Substitutions in a nanobody against a PilZ domain protein

The target is a PilZ domain-containing protein from Novosphingopyxis.

Target sequence: MEDRETRRAQSADSRFTRREEVRIAAEIREAGGGKTKIDVLDLSVTGFRMHSLAFINPESRVYLTMPGMAPLAAQVAWTKGDYYGCHFDNPLYPAVFDHIVSRFPSLGED

Starting nanobody, numbered sequentially rather than by an antibody scheme: QVQLVESGGGLVQPGGSLRLSCAASGFTISRYSMGWYRQAPGKQRELVARFLIGLSAYYADSVKGRFTISGDNAKNTVYLQMNSLKPEDTAVYYCNADRLVGFNGPELEEYWGQGTQVTVSS

Modelled complex:
Amino acid sequence: MEDRETRRAQSADSRFTRREEVRIAAEIREAGGGKTKIDVLDLSVTGFRMHSLAFINPESRVYLTMPGMAPLAAQVAWTKGDYYGCHFDNPLYPAVFDHIVSRFPSLGED
Amino acid sequence: QVQLVESGGGLVQPGGSLRLSCAASGFTISRYSMGWYRQAPGKQRELVARFLIGLSAYYADSVKGRFTISGDNAKNTVYLQMNSLKPEDTAVYYCNADRLVGFNGPELEEYWGQGTQVTVSS
């Protein structure tokens, strides 16, 4: 339900619905906690999906730090197995999003 | 047809080593989170090691420093190198692969192997 509603809102404006596969070794810090190494697997201007080998409390506010970038505040929106869907507190500027995707391309299409 | 086939199990003395293999077909292992689980008789299945190939691996505390997960993309095969084996490592070891699929209501695409027996006994 939540994921469908998020996608529908993003589809209403194509600038905010574009989601790109990436492969970014990054860090997550839970509020009041330590840092965890994670992998960002896709990205949009409003959020990201990550794989975390350690448990991240799904009620936590988190701070994503990608290589060479300042921490970005986000909240965990859902979890499935070791995968987490997160929503940025403040959407990425489109130019920042394009820069990230160009710097960290995926392995290509399936 | 997706398939995971474990091999390399057997009987080994305490302090010995084994290398488990998980040959995957029907998908490319670099696209999945790959892992090893084990289940001893009368116990719950537990995660042993897991990784996305080329990125950091996770290990259960009980095996850290003794076990190493690795992958060979060319052979589409994941390995578990098990050193300094102990009787408490005795279990059936299972290969697992998963990834997240779908935009509307994300779902877990998951596959299991049949398992390979590891027995550590003097």

All structures and effects on binding described here come from computation, not experiment.

What does L55I + R99D + L108I do to the starting design?

Prediction: Affinity falls sharply, and no reliable binding pose emerges. Originally, binder Leu55 in CDR2 rests on target Arg23 and Asp39, while in CDR3 Leu108 lies against target Tyr83 and Arg99 grazes it. Reshaping the leucines or reversing the charge could be responsible.

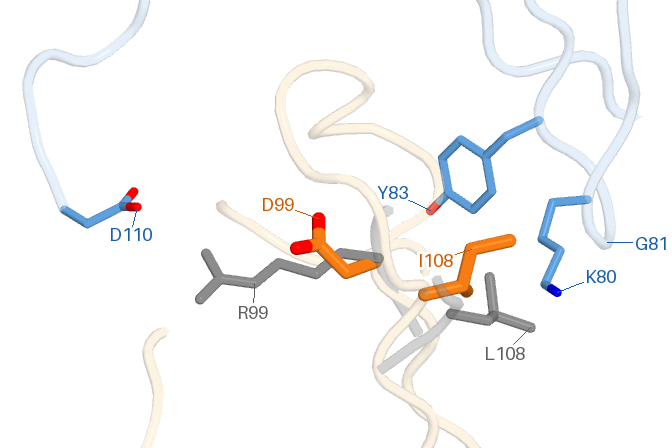
L108I and R99D overlaid on the earlier pose near target Lys80 and Tyr83, with old side chains gray, new ones orange and target residues blue. The close-ups each come from a single predicted structure, whose polar contacts are dashed; the discussion ignores those that don't recur across predictions.

How does R31Q + R99S fare?

Prediction: Affinity drops steeply, with no dependable pose. The binder loses two positive charges, including CDR1's Arg31, which lay against target Leu107. Arg99 is again replaced, so it may matter more than its faint contact suggests.

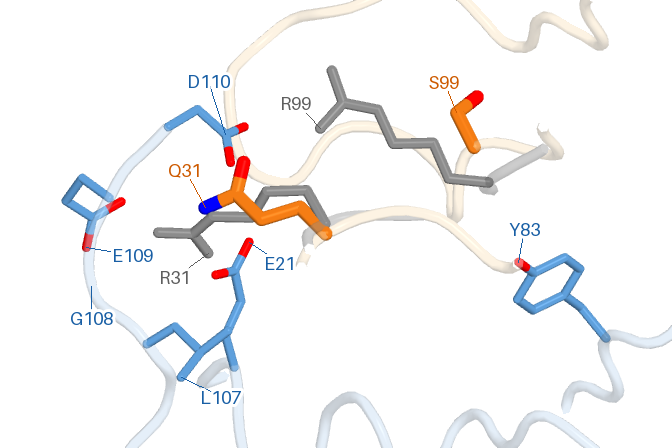
R31Q and R99S overlaid on the earlier pose near target Glu21, Tyr83 and Leu107.

What about L55F + F103G + N104I + G105S?

Prediction: A large fall in affinity leaves the complex unresolved. Glycine removes the binder's Phe103 ring from target Arg19. Binder positions 104 and 105 had no lasting contacts, though changing three consecutive residues could reshape CDR3.

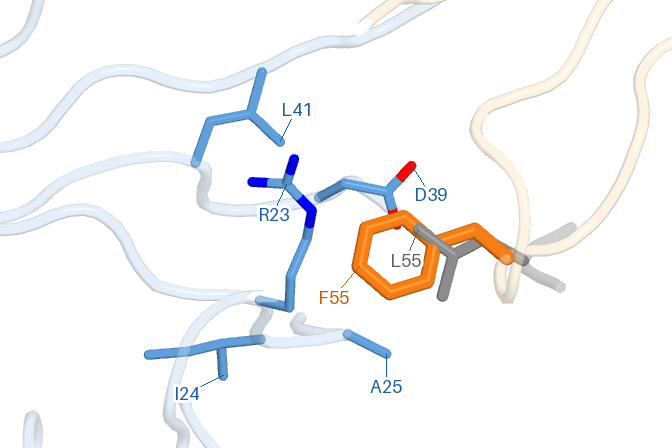
L55F beside target Arg23, Ala25 and Asp39.

What follows from L52I + F103E?

Prediction: Affinity rises, making this the best design so far. Binder Leu52 touched target Asp39 and His51; isoleucine touches Leu41 and His51, plausibly a better hydrophobic match. Binder position 103 trades packing on target Arg19 for a backbone hydrogen bond to Arg49, and glutamate may suit these positive neighbours. Binder Leu55 also reaches target Ala25.

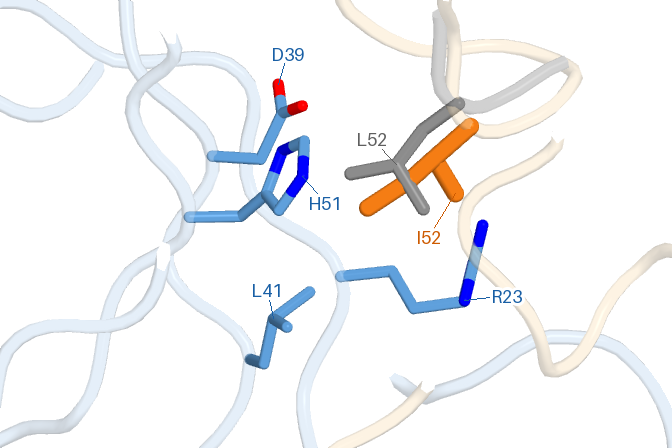
L52I among target Asp39, Leu41 and His51.

With those two substitutions kept, what does D98Q + R99S do?

Prediction: Affinity falls far, and the pose becomes uncertain. Binder Asp98 hydrogen-bonded to target Tyr83, through backbone and side chain, but sat near the like-charged target Asp82. Any relief from removing that charge is apparently outweighed by the longer side chain or the loss of Arg99.

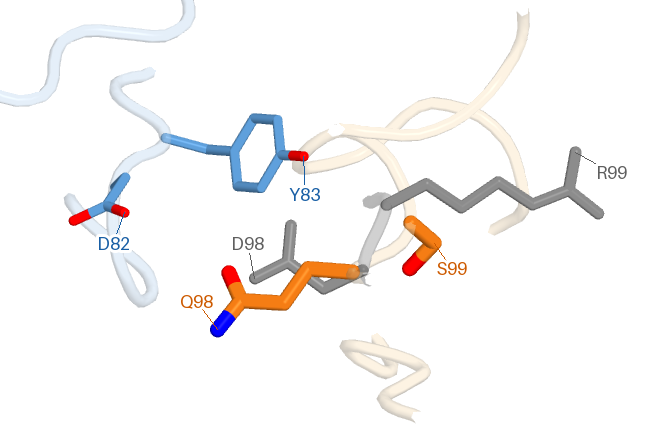
D98Q and R99S overlaid on the earlier pose near target Asp82 and Tyr83.

How does I53P + L55F + E103G compare?

Prediction: Affinity falls. All three binder positions keep their target partners, including backbone hydrogen bonds from 53 to Arg23 and from 103 to Arg49. Elsewhere, binder Arg31 loses a salt bridge to target Asp110 while Arg50 gains one to target Asp82, so the contacts give no clear explanation.

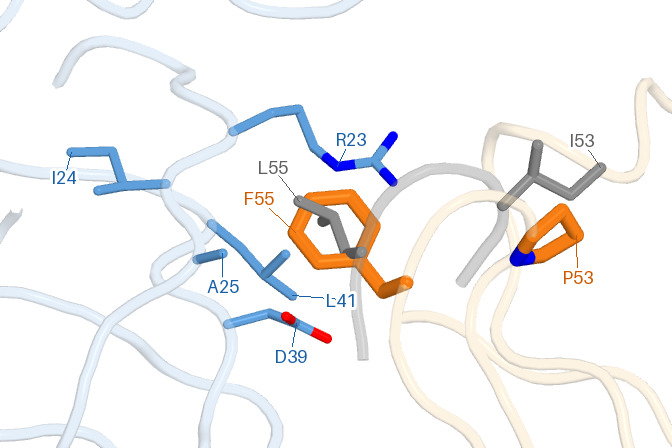
L55F and I53P near target Arg23, Ala25 and Asp39.

What happens with I52R + L55F + D98S + L100W?

Prediction: Affinity plunges, and no convincing pose is found. Arginine brings charge where binder Ile52 met target Leu41 and His51. Tryptophan may crowd the space Leu100 filled against target Trp78, Lys80 and Tyr83.

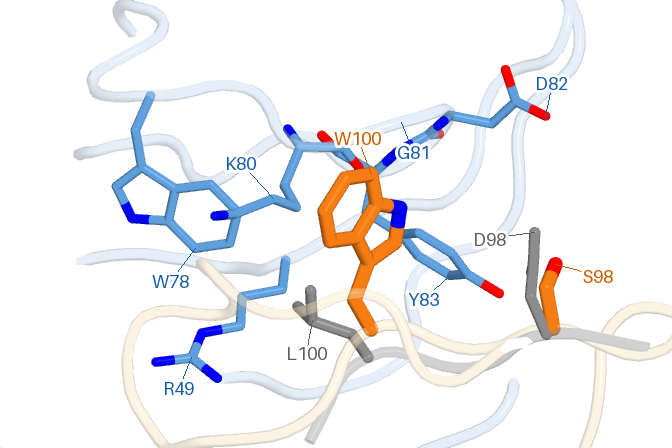
L100W and D98S overlaid on the earlier pose near target Trp78, Lys80 and Tyr83.

And with L55F + D98S + E103G?

Prediction: Affinity stays about level, and the best design so far is retained. Binder Phe55 adds contacts with target Ile24 and Leu41. Ser98 avoids the like charge of target Asp82 but keeps only the backbone bond to Tyr83, so gains and losses may cancel. This result points to I52R or L100W as the previous candidate's problem.

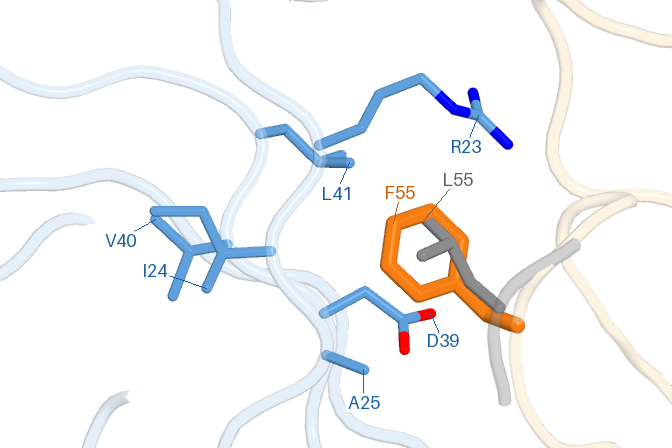
L55F beside target Arg23, Ile24, Ala25, Asp39 and Leu41.

What is the effect of R31K + I53W + L100V + P106E?

Prediction: Affinity rises, and all four substitutions carry forward. The smaller binder Val100 keeps target Trp78, Lys80 and Tyr83 and adds Arg49, suggesting a compact side chain fits here. Lys31 retains the salt bridge to target Glu21 but not to Asp110. Trp53 loses the backbone bond to target Arg23, and Glu106 leaves target Trp78 to brush Lys80. With such mixed changes, no single substitution can take the credit.

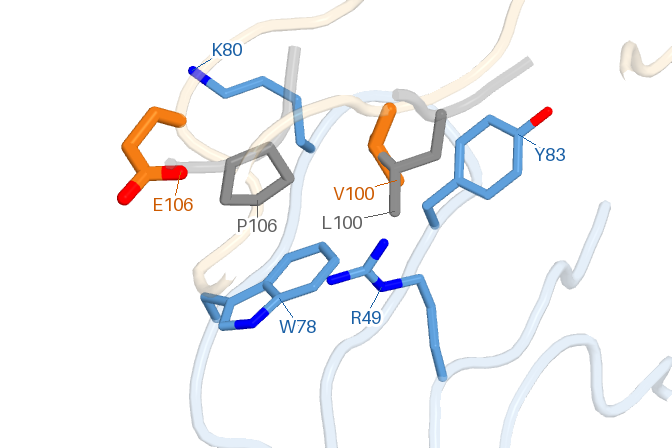
L100V and P106E near target Arg49, Trp78, Lys80 and Tyr83.

Where does S33V + D98T + E106P take that design?

Prediction: Affinity climbs, giving a new best design so far. Binder Ser33 only skimmed target His51 and Tyr83, whereas valine sits against both rings. Thr98 preserves aspartate's hydrogen bonds and packing with target Tyr83 without the charge, and Pro106 returns to target Trp78. Binder Glu103 also gains a salt bridge to target Arg19. Better coverage of the aromatic rings is a plausible reason.

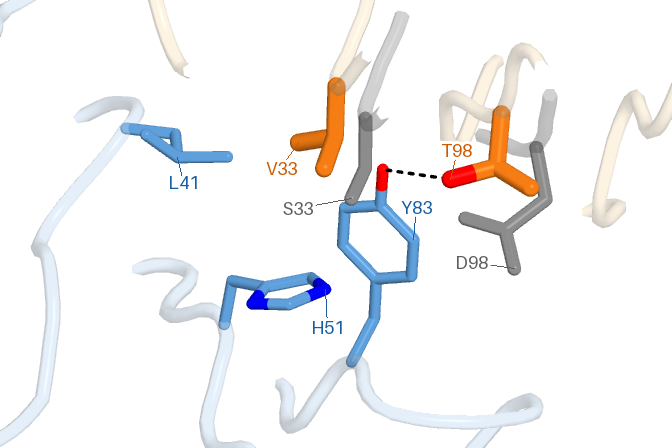
D98T and S33V near target Leu41, His51 and Tyr83.

Keeping those three, what does K31Y + P106Q do?

Prediction: Affinity declines. Binder Tyr31 lies against target Glu21 and Leu107 and hydrogen-bonds to the latter's backbone, but cannot form lysine's salt bridge. Gln106 keeps target Trp78 and adds a backbone bond to Lys80. Binder Glu103 loses its bridge to target Arg19, so the new contacts may not repay two lost ion pairs.

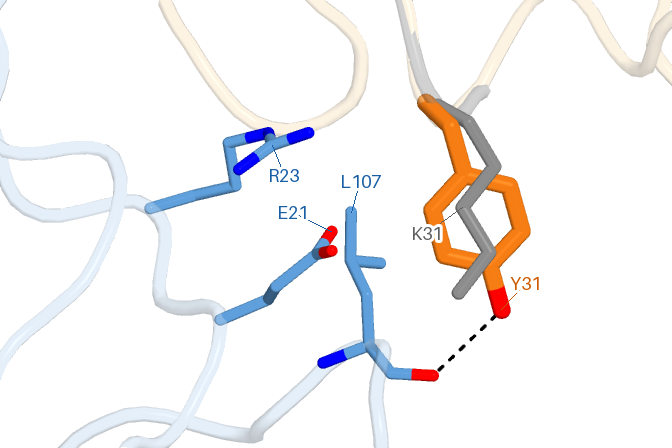
K31Y near target Glu21, Arg23 and Leu107.

How does V33Y + L55H + R99F + E103D turn out?

Prediction: Affinity falls heavily, without a credible pose. Tyrosine may be too bulky for binder Val33's place against target His51 and Tyr83. Histidine makes binder position 55 more polar, aspartate shortens the reach toward target Arg19, and Arg99 is gone, leaving several possible causes.

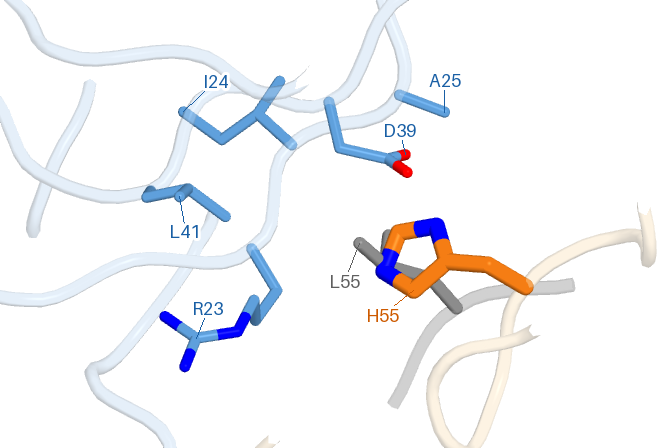
L55H beside target Arg23, Ile24, Ala25 and Asp39.

What comes of K31L + L55E + Y58D + G102Q?

Prediction: The fall in affinity is large, and the binder cannot be placed reliably. Leu31 cannot form a salt bridge with target Glu21. Acids replace binder Leu55, beside the acidic target Asp39, and Tyr58, which covered target Leu53. Glutamine may also strain the loop where binder Gly102 made a backbone bond to target Arg49.

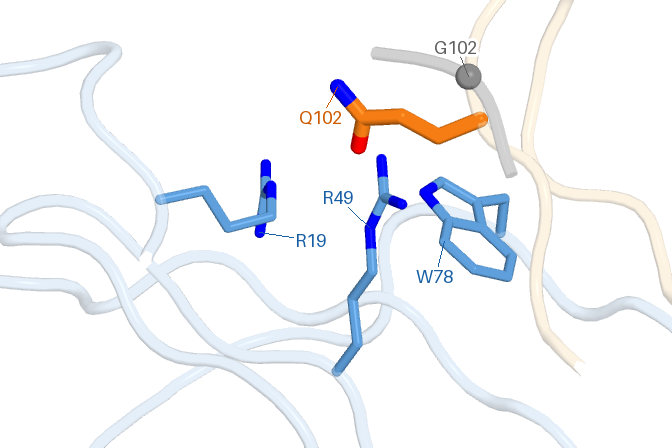
G102Q overlaid on the earlier pose near target Arg19, Arg49 and Trp78.

What does L55A + R99Q change?

Prediction: Affinity falls sharply. Binder Leu55 spanned target Arg23, Ile24, Ala25 and Asp39, but alanine reaches only Asp39. Gln99 grazes target Tyr83 just as arginine did. Lost packing is the visible cost, although removing Arg99 may contribute too.

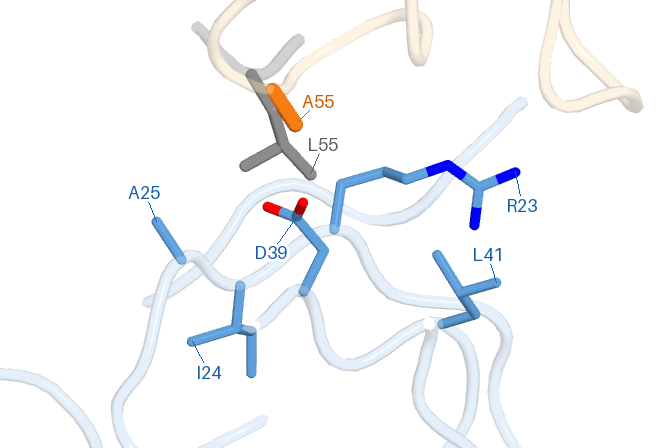
L55A beside target Arg23, Ile24, Ala25 and Asp39.

What about R50N + W53E + L55R + L108S?

Prediction: Affinity sinks far, and no trustworthy pose remains. Binder Arg50 hydrogen-bonded to target His51 and lay along Leu53, a reach asparagine probably lacks. The other substitutions put polar or charged groups where the binder's hydrophobic side chains met target Leu107, the Arg23 to Ala25 stretch and Tyr83.

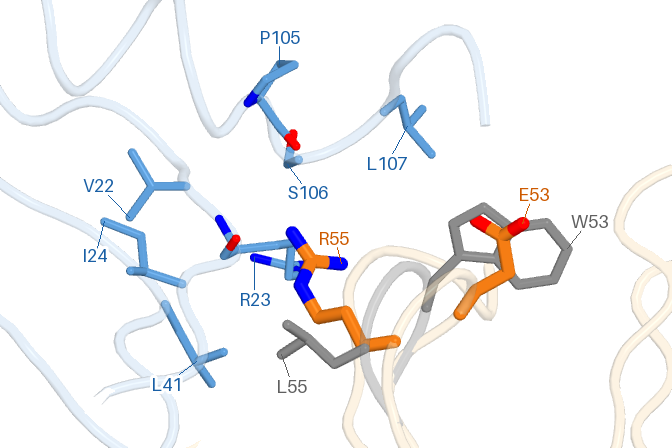
L55R and W53E overlaid on the earlier pose near target Arg23, Ile24 and Leu107.

How does I52F + L55V + V101I + L108Y perform?

Prediction: Affinity drops a long way. Binder Phe52 keeps target Asp39 and Leu41, but the shorter Val55 loses Ile24. Although Ile101 gains a backbone bond to target Arg49 and Tyr108 adds Lys80, CDR3 appears to shift. Binder Val100 leaves target Trp78, and Glu103 exchanges its Arg19 salt bridge and Arg49 bond for a backbone bond to Arg19.

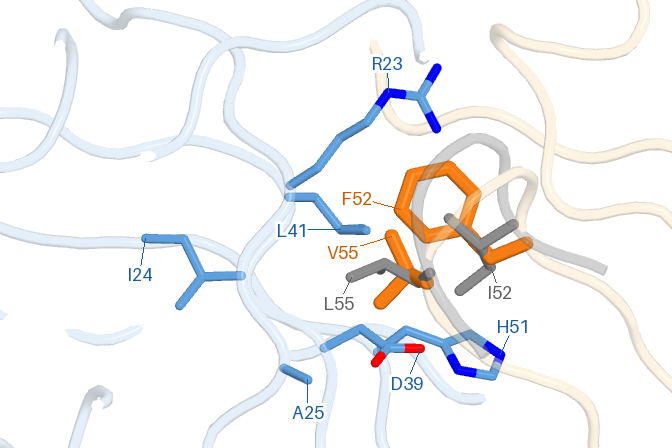
L55V and I52F near target Ile24, Asp39, Leu41 and His51.

What results from W53Y + G54S + Y58F + P106V?

Prediction: Affinity goes down. Binder Tyr53 and Phe58 still meet target Leu107 and Leu53 respectively, and Ser54, like glycine, makes no lasting contact. Val106 swaps packing on target Trp78 for a backbone bond to Lys80, which may be a poor exchange.

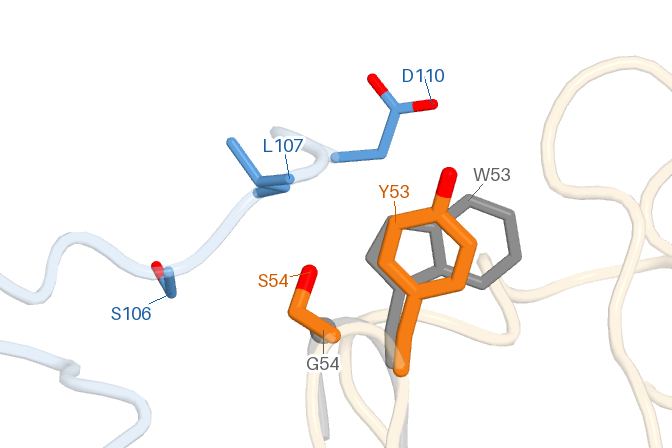
W53Y and G54S near target Ser106, Leu107 and Asp110.

What does R50L + R99S do?

Prediction: Affinity falls steeply, with no well-defined pose. Leucine cannot supply binder Arg50's hydrogen bond to target His51, and serine removes Arg99's charge. Either loss could matter.

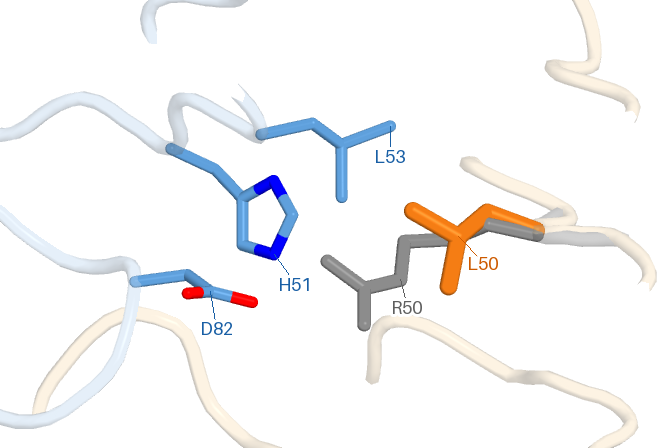
R50L overlaid on the earlier pose near target His51, Leu53 and Asp82.

The best design overall carries R31K + S33V + L52I + I53W + D98T + L100V + F103E, with Pro106 restored. Its predicted affinity is far above the start's, and its interface is modelled with confidence.

Final sequence: QVQLVESGGGLVQPGGSLRLSCAASGFTISKYVMGWYRQAPGKQRELVARFIWGLSAYYADSVKGRFTISGDNAKNTVYLQMNSLKPEDTAVYYCNATRVVGENGPELEEYWGQGTQVTVSS

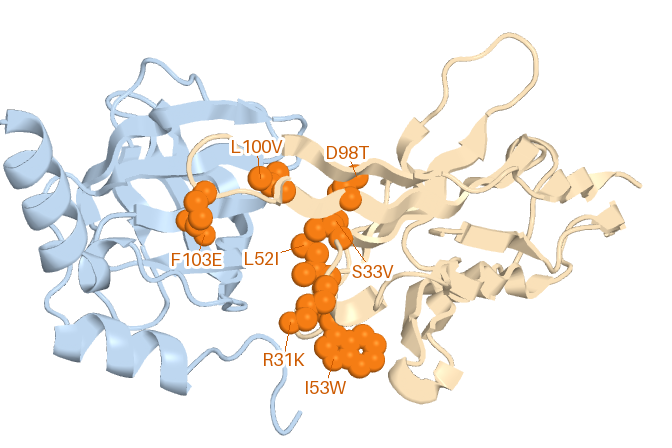
The final complex, with the target pale blue, the binder pale orange and side chains that differ from the start as orange spheres.

The predictions favor compact side chains against the target's rings: binder Val33 on His51 and Tyr83, Val100 and Pro106 on Trp78, Leu108 on Tyr83, and Thr98 hydrogen-bonding to Tyr83. In CDR2 they favor hydrophobic cover, with Ile52 on target Leu41, Trp53 on Leu107, Tyr58 on Leu53, and Leu55 across Arg23 to Ala25 and Asp39, where phenylalanine also seems tolerated. Binder Lys31 and Glu103 supply opposite charges for target Glu21 and Arg19, Arg50 bonds to target His51, and the backbone at 102 and 103 holds target Arg49.

Because substitutions always came in groups, these preferences are inferences. The predictions discourage large side chains at binder positions 33, 52 and 100, and small or polar ones at 55. They also favor keeping Arg99: every candidate replacing it falls sharply in predicted affinity, for reasons its slight target contact does not explain.